Researcher: Our target is a thioredoxin family protein from Inhella, with this sequence: MNPETPLDLYCLCAAWCGTCRGYEQVLQAVAAQRPGVRIHWVDIEDQAERVGDVDVETFPTLLLAEAKVIRFFGPVLPHEASVLQLLDRAHDWLVTDPEATHLLTRLRAAD

The starting design is a 92-residue minibinder: SSPYASMSEEELMRILMELFEEARKDPSVLDKIMRIIREAGLSNRFARIKFRKAVEKIEDPEKRRTIDELVKEVLERVNEQRIAEMQRRLAQ

This is the structural model for those sequences.
């Protein structure tokens, strides 16, 4: 485990969805417990160009990046414990899906 | 097996928009819409995008607004069902 590498956690959500409206506060609580994690809220309608043609079946959907390495891309239970577990096991995962790679590139180009 | 899962996307959206119009007058139709969305495997995002395009073509502003709100309500409820299913699977 190497906690020195920062993690970027992108949350794909929609303001019209009730699950999403409470979830941003969940992620802020996670960030307070994990200082090396940066939270990026991405509204799939307001920021549609950043998301592109990516399929989001279920909200919330997370993309977890360590530099250019994608550690997770998929739906999660909207609970604090689920995110903490995901972060604690991040180094066990590798996502090579081109869709996820293209998404990360678009997300980072926006800043 | 569901006939909606093998249906073209275009035909599926036409049927769903007709049902949303019916749902304005008969809220019980919403349960059928949710079932079709789940059986067809429509993602929340892509369904929302396509429904928005279809709703934008509605000339009557009140009808446009009420159907758009029903679309969001249905997709939120479908999302809740998918979360519950995922939670049950993880508990096993």
């Amino acid at each position: 485990m190497n906690p020195e590498t920062p993690l970027d956690l992108y949350c794909l959500c929609a303001a019209w969805c009730g699950t999403c409206r409470g979830y941003e506060q969940v992620l802020q609580a996670v960030a307070a417990q994990r200082p090396g994690v940066r939270i990026h809220w991405v509204d799939i309608e307001d920021q549609a160009e950043r998301v592109g043609d990516v399929d989001v079946e279920t909200f919330p959907t997370l993309l977890l990046a360590e530099a250019k390495v994608i550690r997770f891309f998929g739906p999660v239970l909207p609970h604090e414990a689920s995110v903490l577990q995901l972060l604690d096991r991040a180094h066990d995962w590798l996502v090579t899906d081109p869709e996820a790679t293209h998404l990360l590139t678009r997300l980072r180009a926006a800043d | 097996s569901s006939p909606y899962a093998s249906m073209s996307e275009e035909e599926l959206m036409r049927i769903l928009m007709e049902l949303f119009e019916e749902a304005r007058k008969d809220p019980s139709v919403l349960d059928k819409i949710m079932r079709i969305i789940r059986e067809a495997g429509l993602s929340n995002r892509f369904a929302r995008i396509k429904f928005r395009k279809a709703v934008e073509k509605i000339e009557d502003p009140e009808k446009r607004r009420t159907i758009d709100e029903l679309v969001k309500e249905v997709l939120e409820r479908v999302n809740e069902q998918r979360i519950a299913e995922m939670q049950r699977r993880l508990a096993q």

How does it sit on the target?

Modeller: Every structure and binding outcome here is computed, with no experiment behind it. The start of the binder's third helix lies against the target's loop from G52 to F59, where binder N44 and R45 make backbone hydrogen bonds. Binder R48 and R52 form salt bridges with target E45. The fourth helix runs from target W16 past F59 to L77. In each round, we compare a variant with the parent, the best design so far.

Researcher: Would a variant with R45Q, E80A and I83A outcompete the parent?

Modeller: No, it is predicted to lose by a wide margin. In the parent, R45 rests on target I44, V51 and V56 and hydrogen-bonds to the loop backbone. Binder I83 covers target T19 and P78, while E80 only grazes T19. The variant has no reliable placement, so I can't assign blame, though it may weaken both helices' footholds at once. The parent stays.

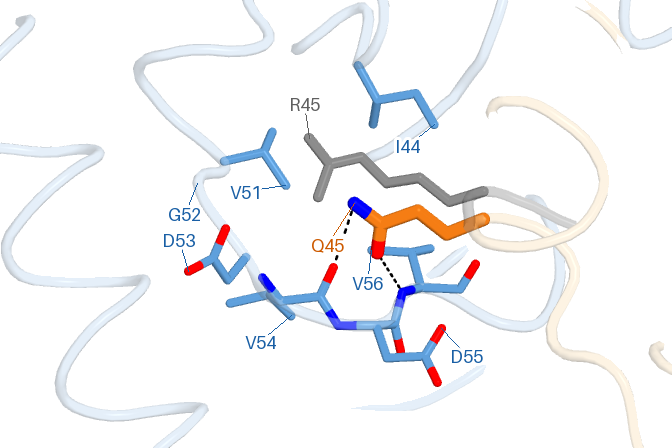
R45Q beside target I44, V51 and V56, with the old side chain gray, the new one orange and target residues blue. Here and below, any dashes link polar atoms that lie close in one sampled model; the text counts only contacts that most of the models share.

Researcher: If we make R48I and M86K, do we lose affinity?

Modeller: Yes, predicted affinity falls sharply. Binder I48 still touches target W16 and adds F59, but cannot form arginine's salt bridge with E45. Binder K86 leaves methionine's greasy site on target V76 and L77 to pair with E57. Meanwhile, binder R82 loses its salt bridge to E57, and I83 slips off target T19 and P78. The new charge pair seems a poor trade, and we keep the parent.

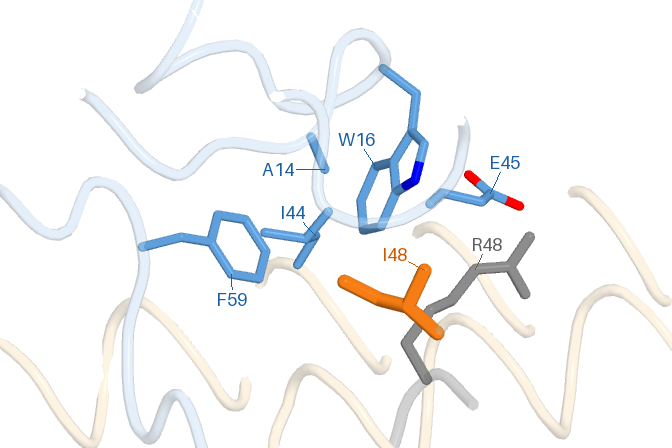
R48I with target W16, E45 and F59.

Researcher: Does a variant with N44V and R45K gain or lose affinity?

Modeller: It gains predicted affinity. Binder V44 keeps asparagine's backbone pairing with target E57 and contact with F59, and adds pairing with V56 and packing on T58. K45 reproduces arginine's contacts, though binder R82 gives up its salt bridge to target E57. A small nonpolar side chain may seat the helix better against the loop, but the mutations aren't separated. Both carry forward into the new parent.

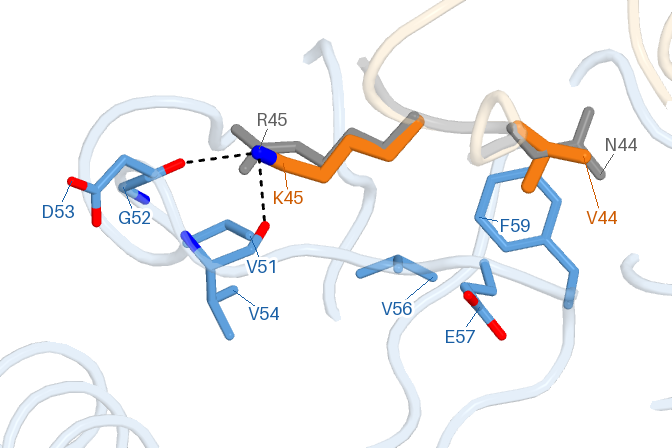
N44V and R45K along target V56, E57 and F59.

Researcher: What is the net effect of V44R and K45R?

Modeller: A large net loss in predicted binding. Neither arginine holds a steady contact where valine and lysine gripped the loop, and binder S43 lets go of target D55 and E57. Since the starting design accommodates R45, I suspect the long, charged side chain at 44. Neither mutation is kept.

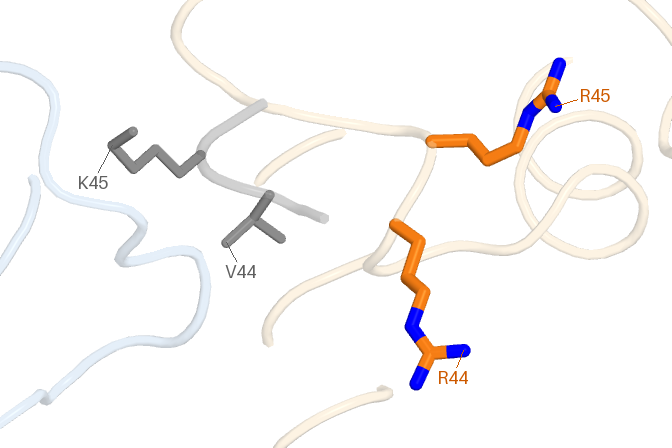
V44R and K45R, with the old binder laid onto the new pose and no target residues drawn.

Researcher: Describe how a variant with E76N, N79A and Q87H binds.

Modeller: Far more weakly than the parent, by prediction. Binder N76 preserves glutamate's contacts with target C17 and G18. A79 loses asparagine's packing and hydrogen bond with target F59, bonding to T58 through its own backbone instead. H87 stays on target L77 but drops the parent's hydrogen bond to H79. Removing the amide at 79 is a plausible cause, though not an isolated one. The parent stands.

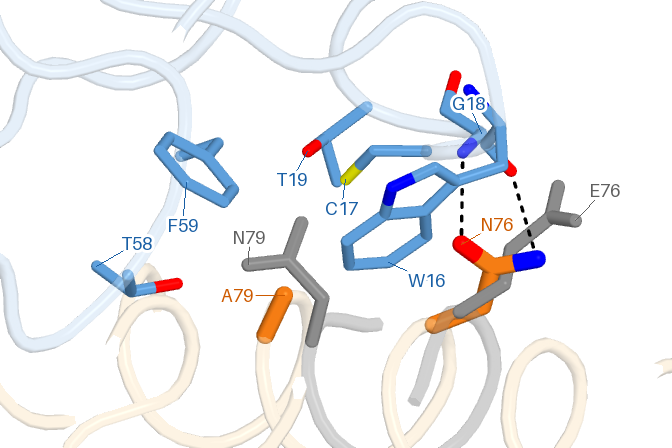
E76N and N79A near target C17, G18 and F59.

Researcher: Verdict on K45H with R82L?

Modeller: Predicted to be detrimental. Binder H45 keeps the backbone pairing with target V56, but loses lysine's reach to V51 and G52 and touches F59 instead. Leucine at 82 rests on target T58 and cannot replace arginine's hydrogen bond to the E57 backbone. Either change could loosen the hold on this loop, and we keep neither.

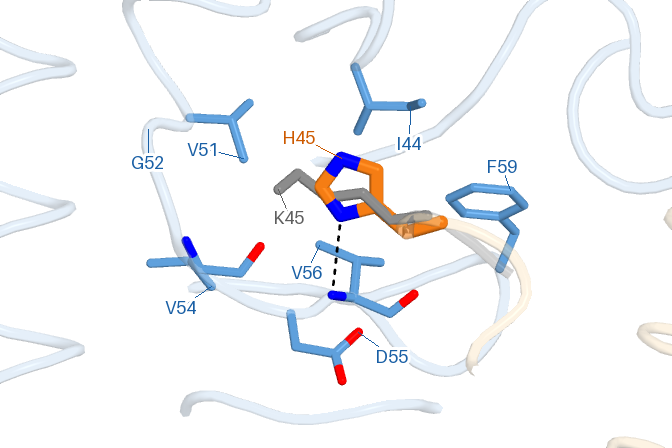
K45H among target I44, V51, V56 and F59.

Researcher: Would R52K with Q87E outcompete the parent?

Modeller: Plausibly not; the predictions look evenly matched. Binder K52 retains the salt bridge to target E45, so either positive side chain seems to serve. Binder E87 still lies on target L77 but loses the hydrogen bond to H79, which suggests that bond is dispensable. The parent is unchanged.

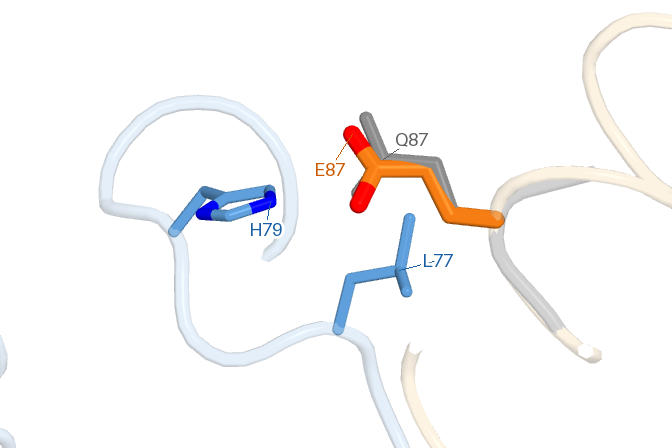
Q87E beside target L77 and H79.

Researcher: If we make L75N and Q87N, do we lose affinity?

Modeller: Yes, the modelled loss is large. Binder N75 still meets target W16, but a polar amide is probably a poorer partner for that ring than leucine. The shorter N87 only brushes target L77 and misses H79. The disturbance reaches the other helix, where binder V44 loses its backbone pairing with target E57. We stay with the parent.

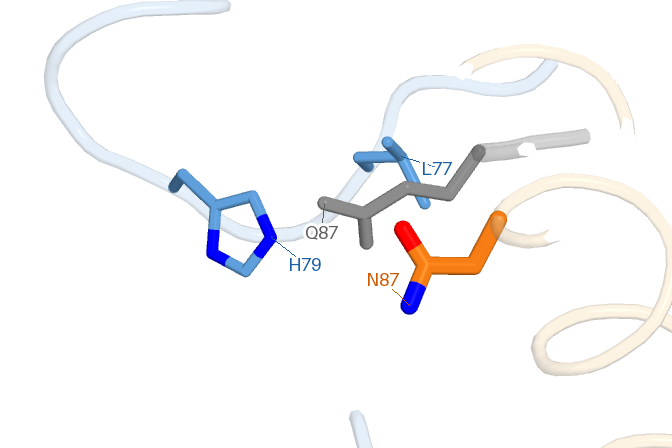
Q87N with target L77 and H79.

Researcher: Explain whether S43D, F46H and R82S together gain or lose affinity.

Modeller: They lose a great deal of predicted affinity. Binder S43 hydrogen-bonds to target D55 and touches E57, whereas D43 holds neither, perhaps repelled by those acids. Position 46 has no steady contact in parent or variant. Binder S82 swaps the E57 backbone bond for one to target T58, and binder V44 comes away from T58 and F59. Nothing carries forward.

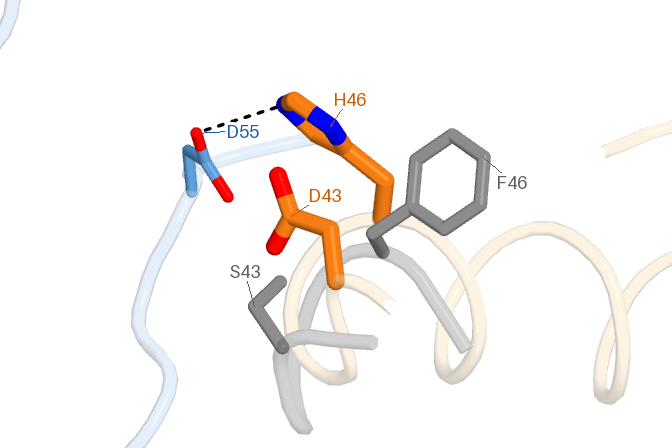
S43D and F46H near target D55, with the old binder laid onto the new pose.

Researcher: What is the net effect of R48G, I83L and Q87E?

Modeller: A net loss in predicted binding. Glycine at 48 gives up the packing on target W16 and the salt bridge to E45. Binder L83 keeps target P78 but loses T19, and E87 again drops the bond to target H79. Q87E was tolerated alongside R52K, so positions 48 and 83 are the likelier causes. The parent remains.

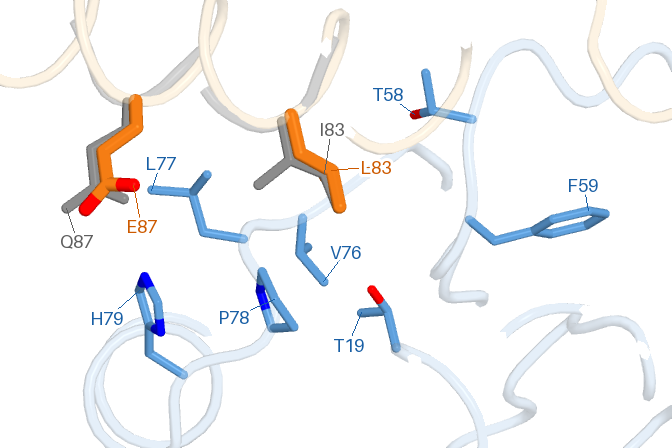
I83L and Q87E near target T19, L77, P78 and H79.

Researcher: How does a variant with N79D, R82Q and Q87N bind?

Modeller: It is expected to bind far more weakly, and no trustworthy pose emerges. The parent's N79, R82 and Q87 hydrogen-bond to the target's F59 backbone, E57 backbone and H79, respectively. Aspartate cannot donate a hydrogen bond as asparagine can, and the other replacements have less reach, but that explanation is only chemical inference. We keep the parent.

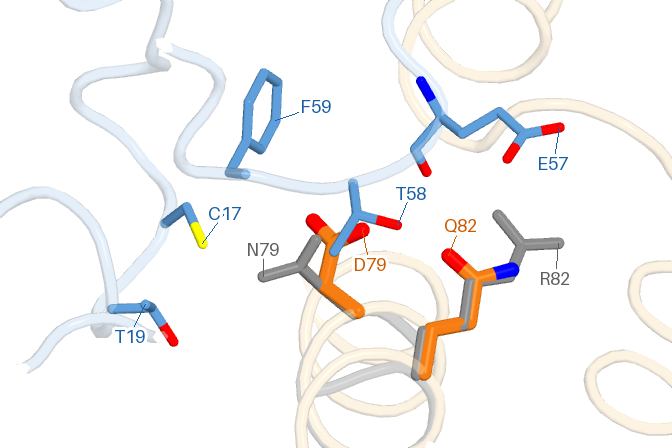
N79D and R82Q near target E57 and F59, with the variant laid onto the earlier design's pose.

Researcher: Verdict on K45S with L90K?

Modeller: Neutral, in the predictions. Binder S45 loses lysine's packing on target I44 and V51, yet still hydrogen-bonds to the V54 and V56 backbone and now touches F59. So a long positive side chain seems optional here, and histidine's lost reach may not explain that earlier result. Binder K90 lies on target L77 as leucine did, presumably through its hydrocarbon stem. The parent stays.

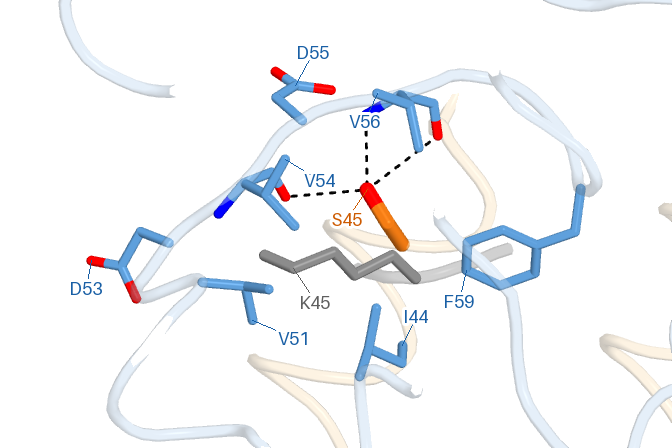
K45S with target V54, V56 and F59.

Researcher: Would S43L, K72I and N79Q outcompete the parent?

Modeller: No, that variant is predicted to lose badly. Binder L43 touches target D55 without serine's hydrogen bond, and I72 stays on target W16 as lysine did. Binder Q79 keeps the F59 backbone bond and adds target C17 and T58. However, binder V44 loses its pairing with target E57 and its contact with T58. Extra bulk at 43 or 79 may displace it. None is kept.

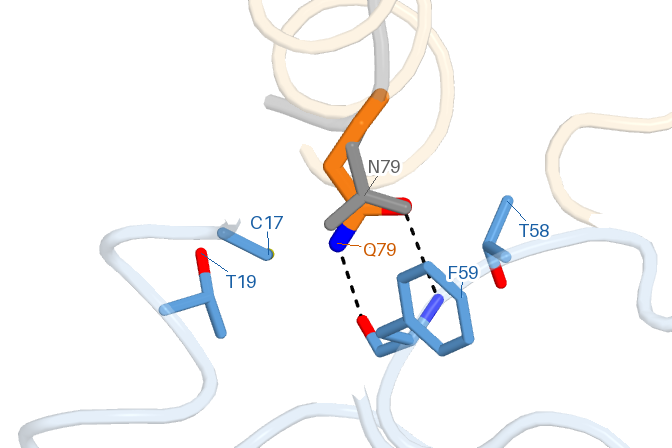
N79Q among target C17, T58 and F59.

Researcher: If we make V44E, R82S and Q87F, do we lose affinity?

Modeller: Yes, predicted affinity drops steeply, and the variant finds no dependable placement. Glutamate puts a negative charge where valine packs on target T58 and F59, next to the acidic E57. Binder R82's bond to the E57 backbone and Q87's to target H79 are also at stake, so the mutations can't be judged separately. The parent holds.

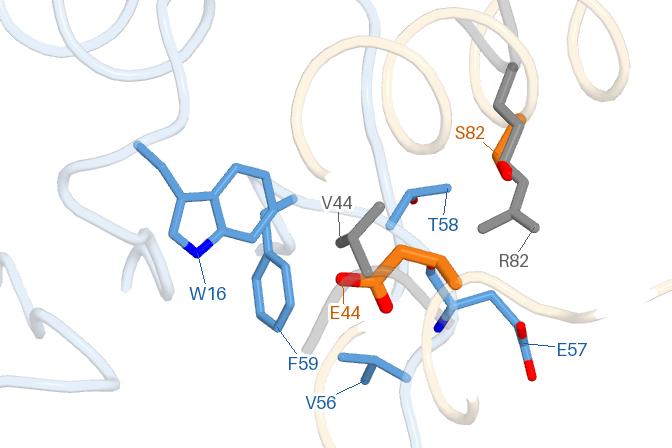
V44E and R82S near target E57, T58 and F59.

Researcher: Does a variant with S43K, K45N and K72F gain or lose affinity?

Modeller: It loses heavily in the predictions. Binder K43 replaces serine's hydrogen bond to target D55 with a salt bridge, and F72 keeps target W16 while adding E45. But binder N45 loses lysine's packing on target I44, V51 and V56, along with the V56 backbone pairing, and binder V44 unpairs from target E57. That backbone arrangement seems to matter more than an added charge pair. We keep the parent.

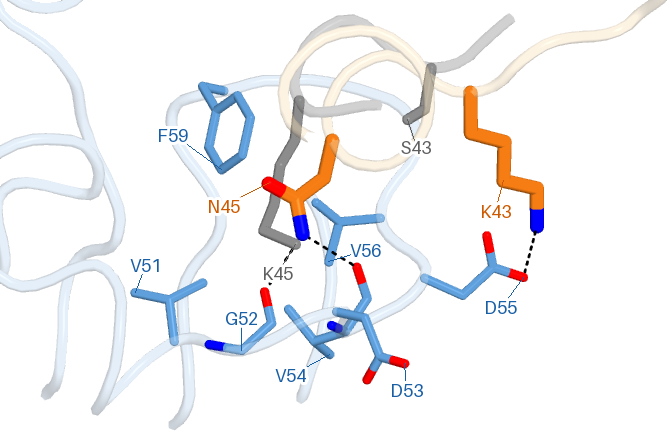
S43K and K45N along target G52, V54, D55 and V56.

Researcher: What is the net effect of S43G, V44I and F46Y?

Modeller: A net gain in predicted binding. Binder G43 gives up serine's hydrogen bond and only skims the loop. Binder I44 keeps all of valine's contacts and adds packing on target V56 and E57. Binder Y46 hydrogen-bonds to target D55 through its backbone, where phenylalanine had no steady contact. Glycine may make room while isoleucine fills the site better, but the credit can't be divided. All three enter the new parent.

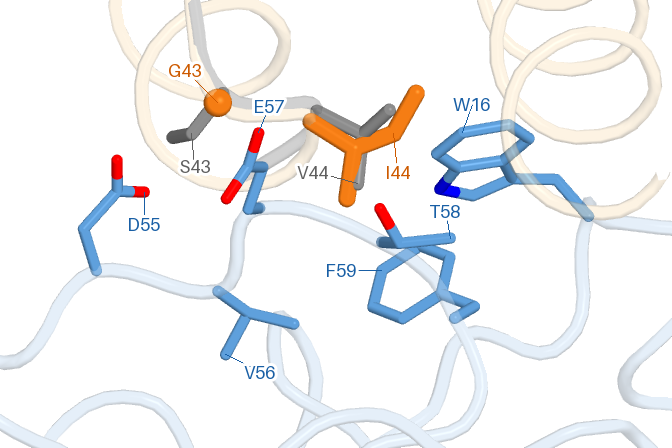
S43G and V44I against target D55, V56, E57 and F59.

Researcher: Describe how a variant with G43L, I44E and K72Y binds.

Modeller: Far more weakly, by prediction, with no credible pose. It adds bulk at 43, replaces isoleucine's packing on the loop with a charge, and changes the lysine lying on target W16. Glutamate at 44 again accompanies the loss of a reliable pose, though never as the only mutation. The parent stays.

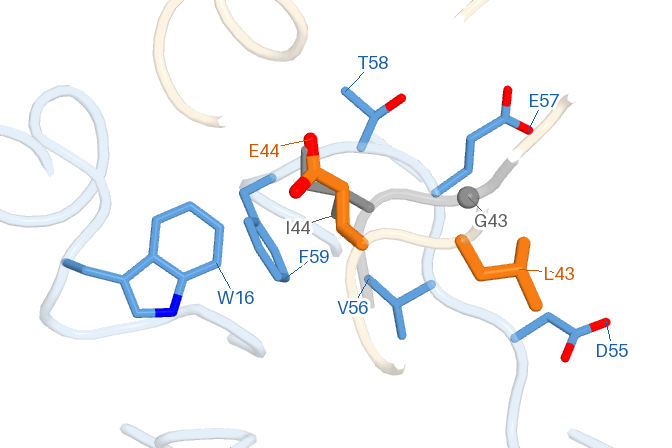
G43L and I44E near target D55, E57 and F59.

Researcher: Which design is best overall?

Modeller: The current parent, carrying S43G, N44I, R45K and F46Y relative to the start. It is predicted to bind far better than the starting design, with a confidently modelled interface: SSPYASMSEEELMRILMELFEEARKDPSVLDKIMRIIREAGLGIKYARIKFRKAVEKIEDPEKRRTIDELVKEVLERVNEQRIAEMQRRLAQ

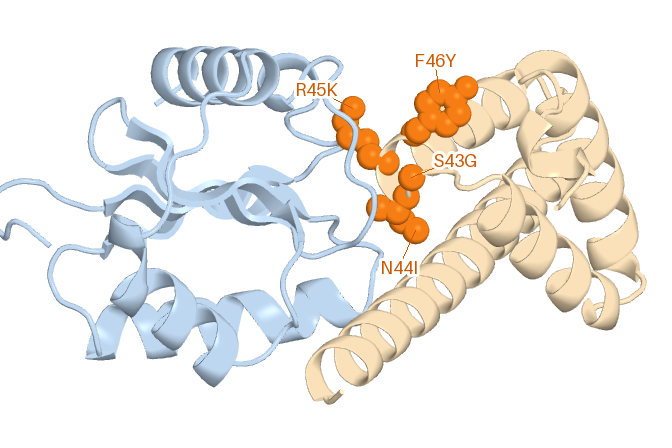
The whole final complex, with the target pale blue, the binder pale orange and side chains that differ from the start as orange spheres.

Researcher: What does this target want from a binder?

Modeller: The predictions favor backbone pairing between binder positions 44 and 45 and target V56 and E57. That goes best with a small residue at 43, a branched nonpolar one at 44, and lysine or serine at 45. They also favor keeping R48 and a positive residue at 52 opposite target E45.

On the fourth helix, they favor keeping N79 and R82 to hydrogen-bond with the target's loop backbone, L75 on target W16, I83 on T19 and P78, and M86 on V76 and L77. Binder positions 87 and 90 tolerate some charged side chains that still reach target L77.

They disfavor charge at 44, bulk or an acid at 43, and trading nonpolar packing or backbone bonds for new salt bridges. Since every round combines mutations, each single-position preference remains an inference.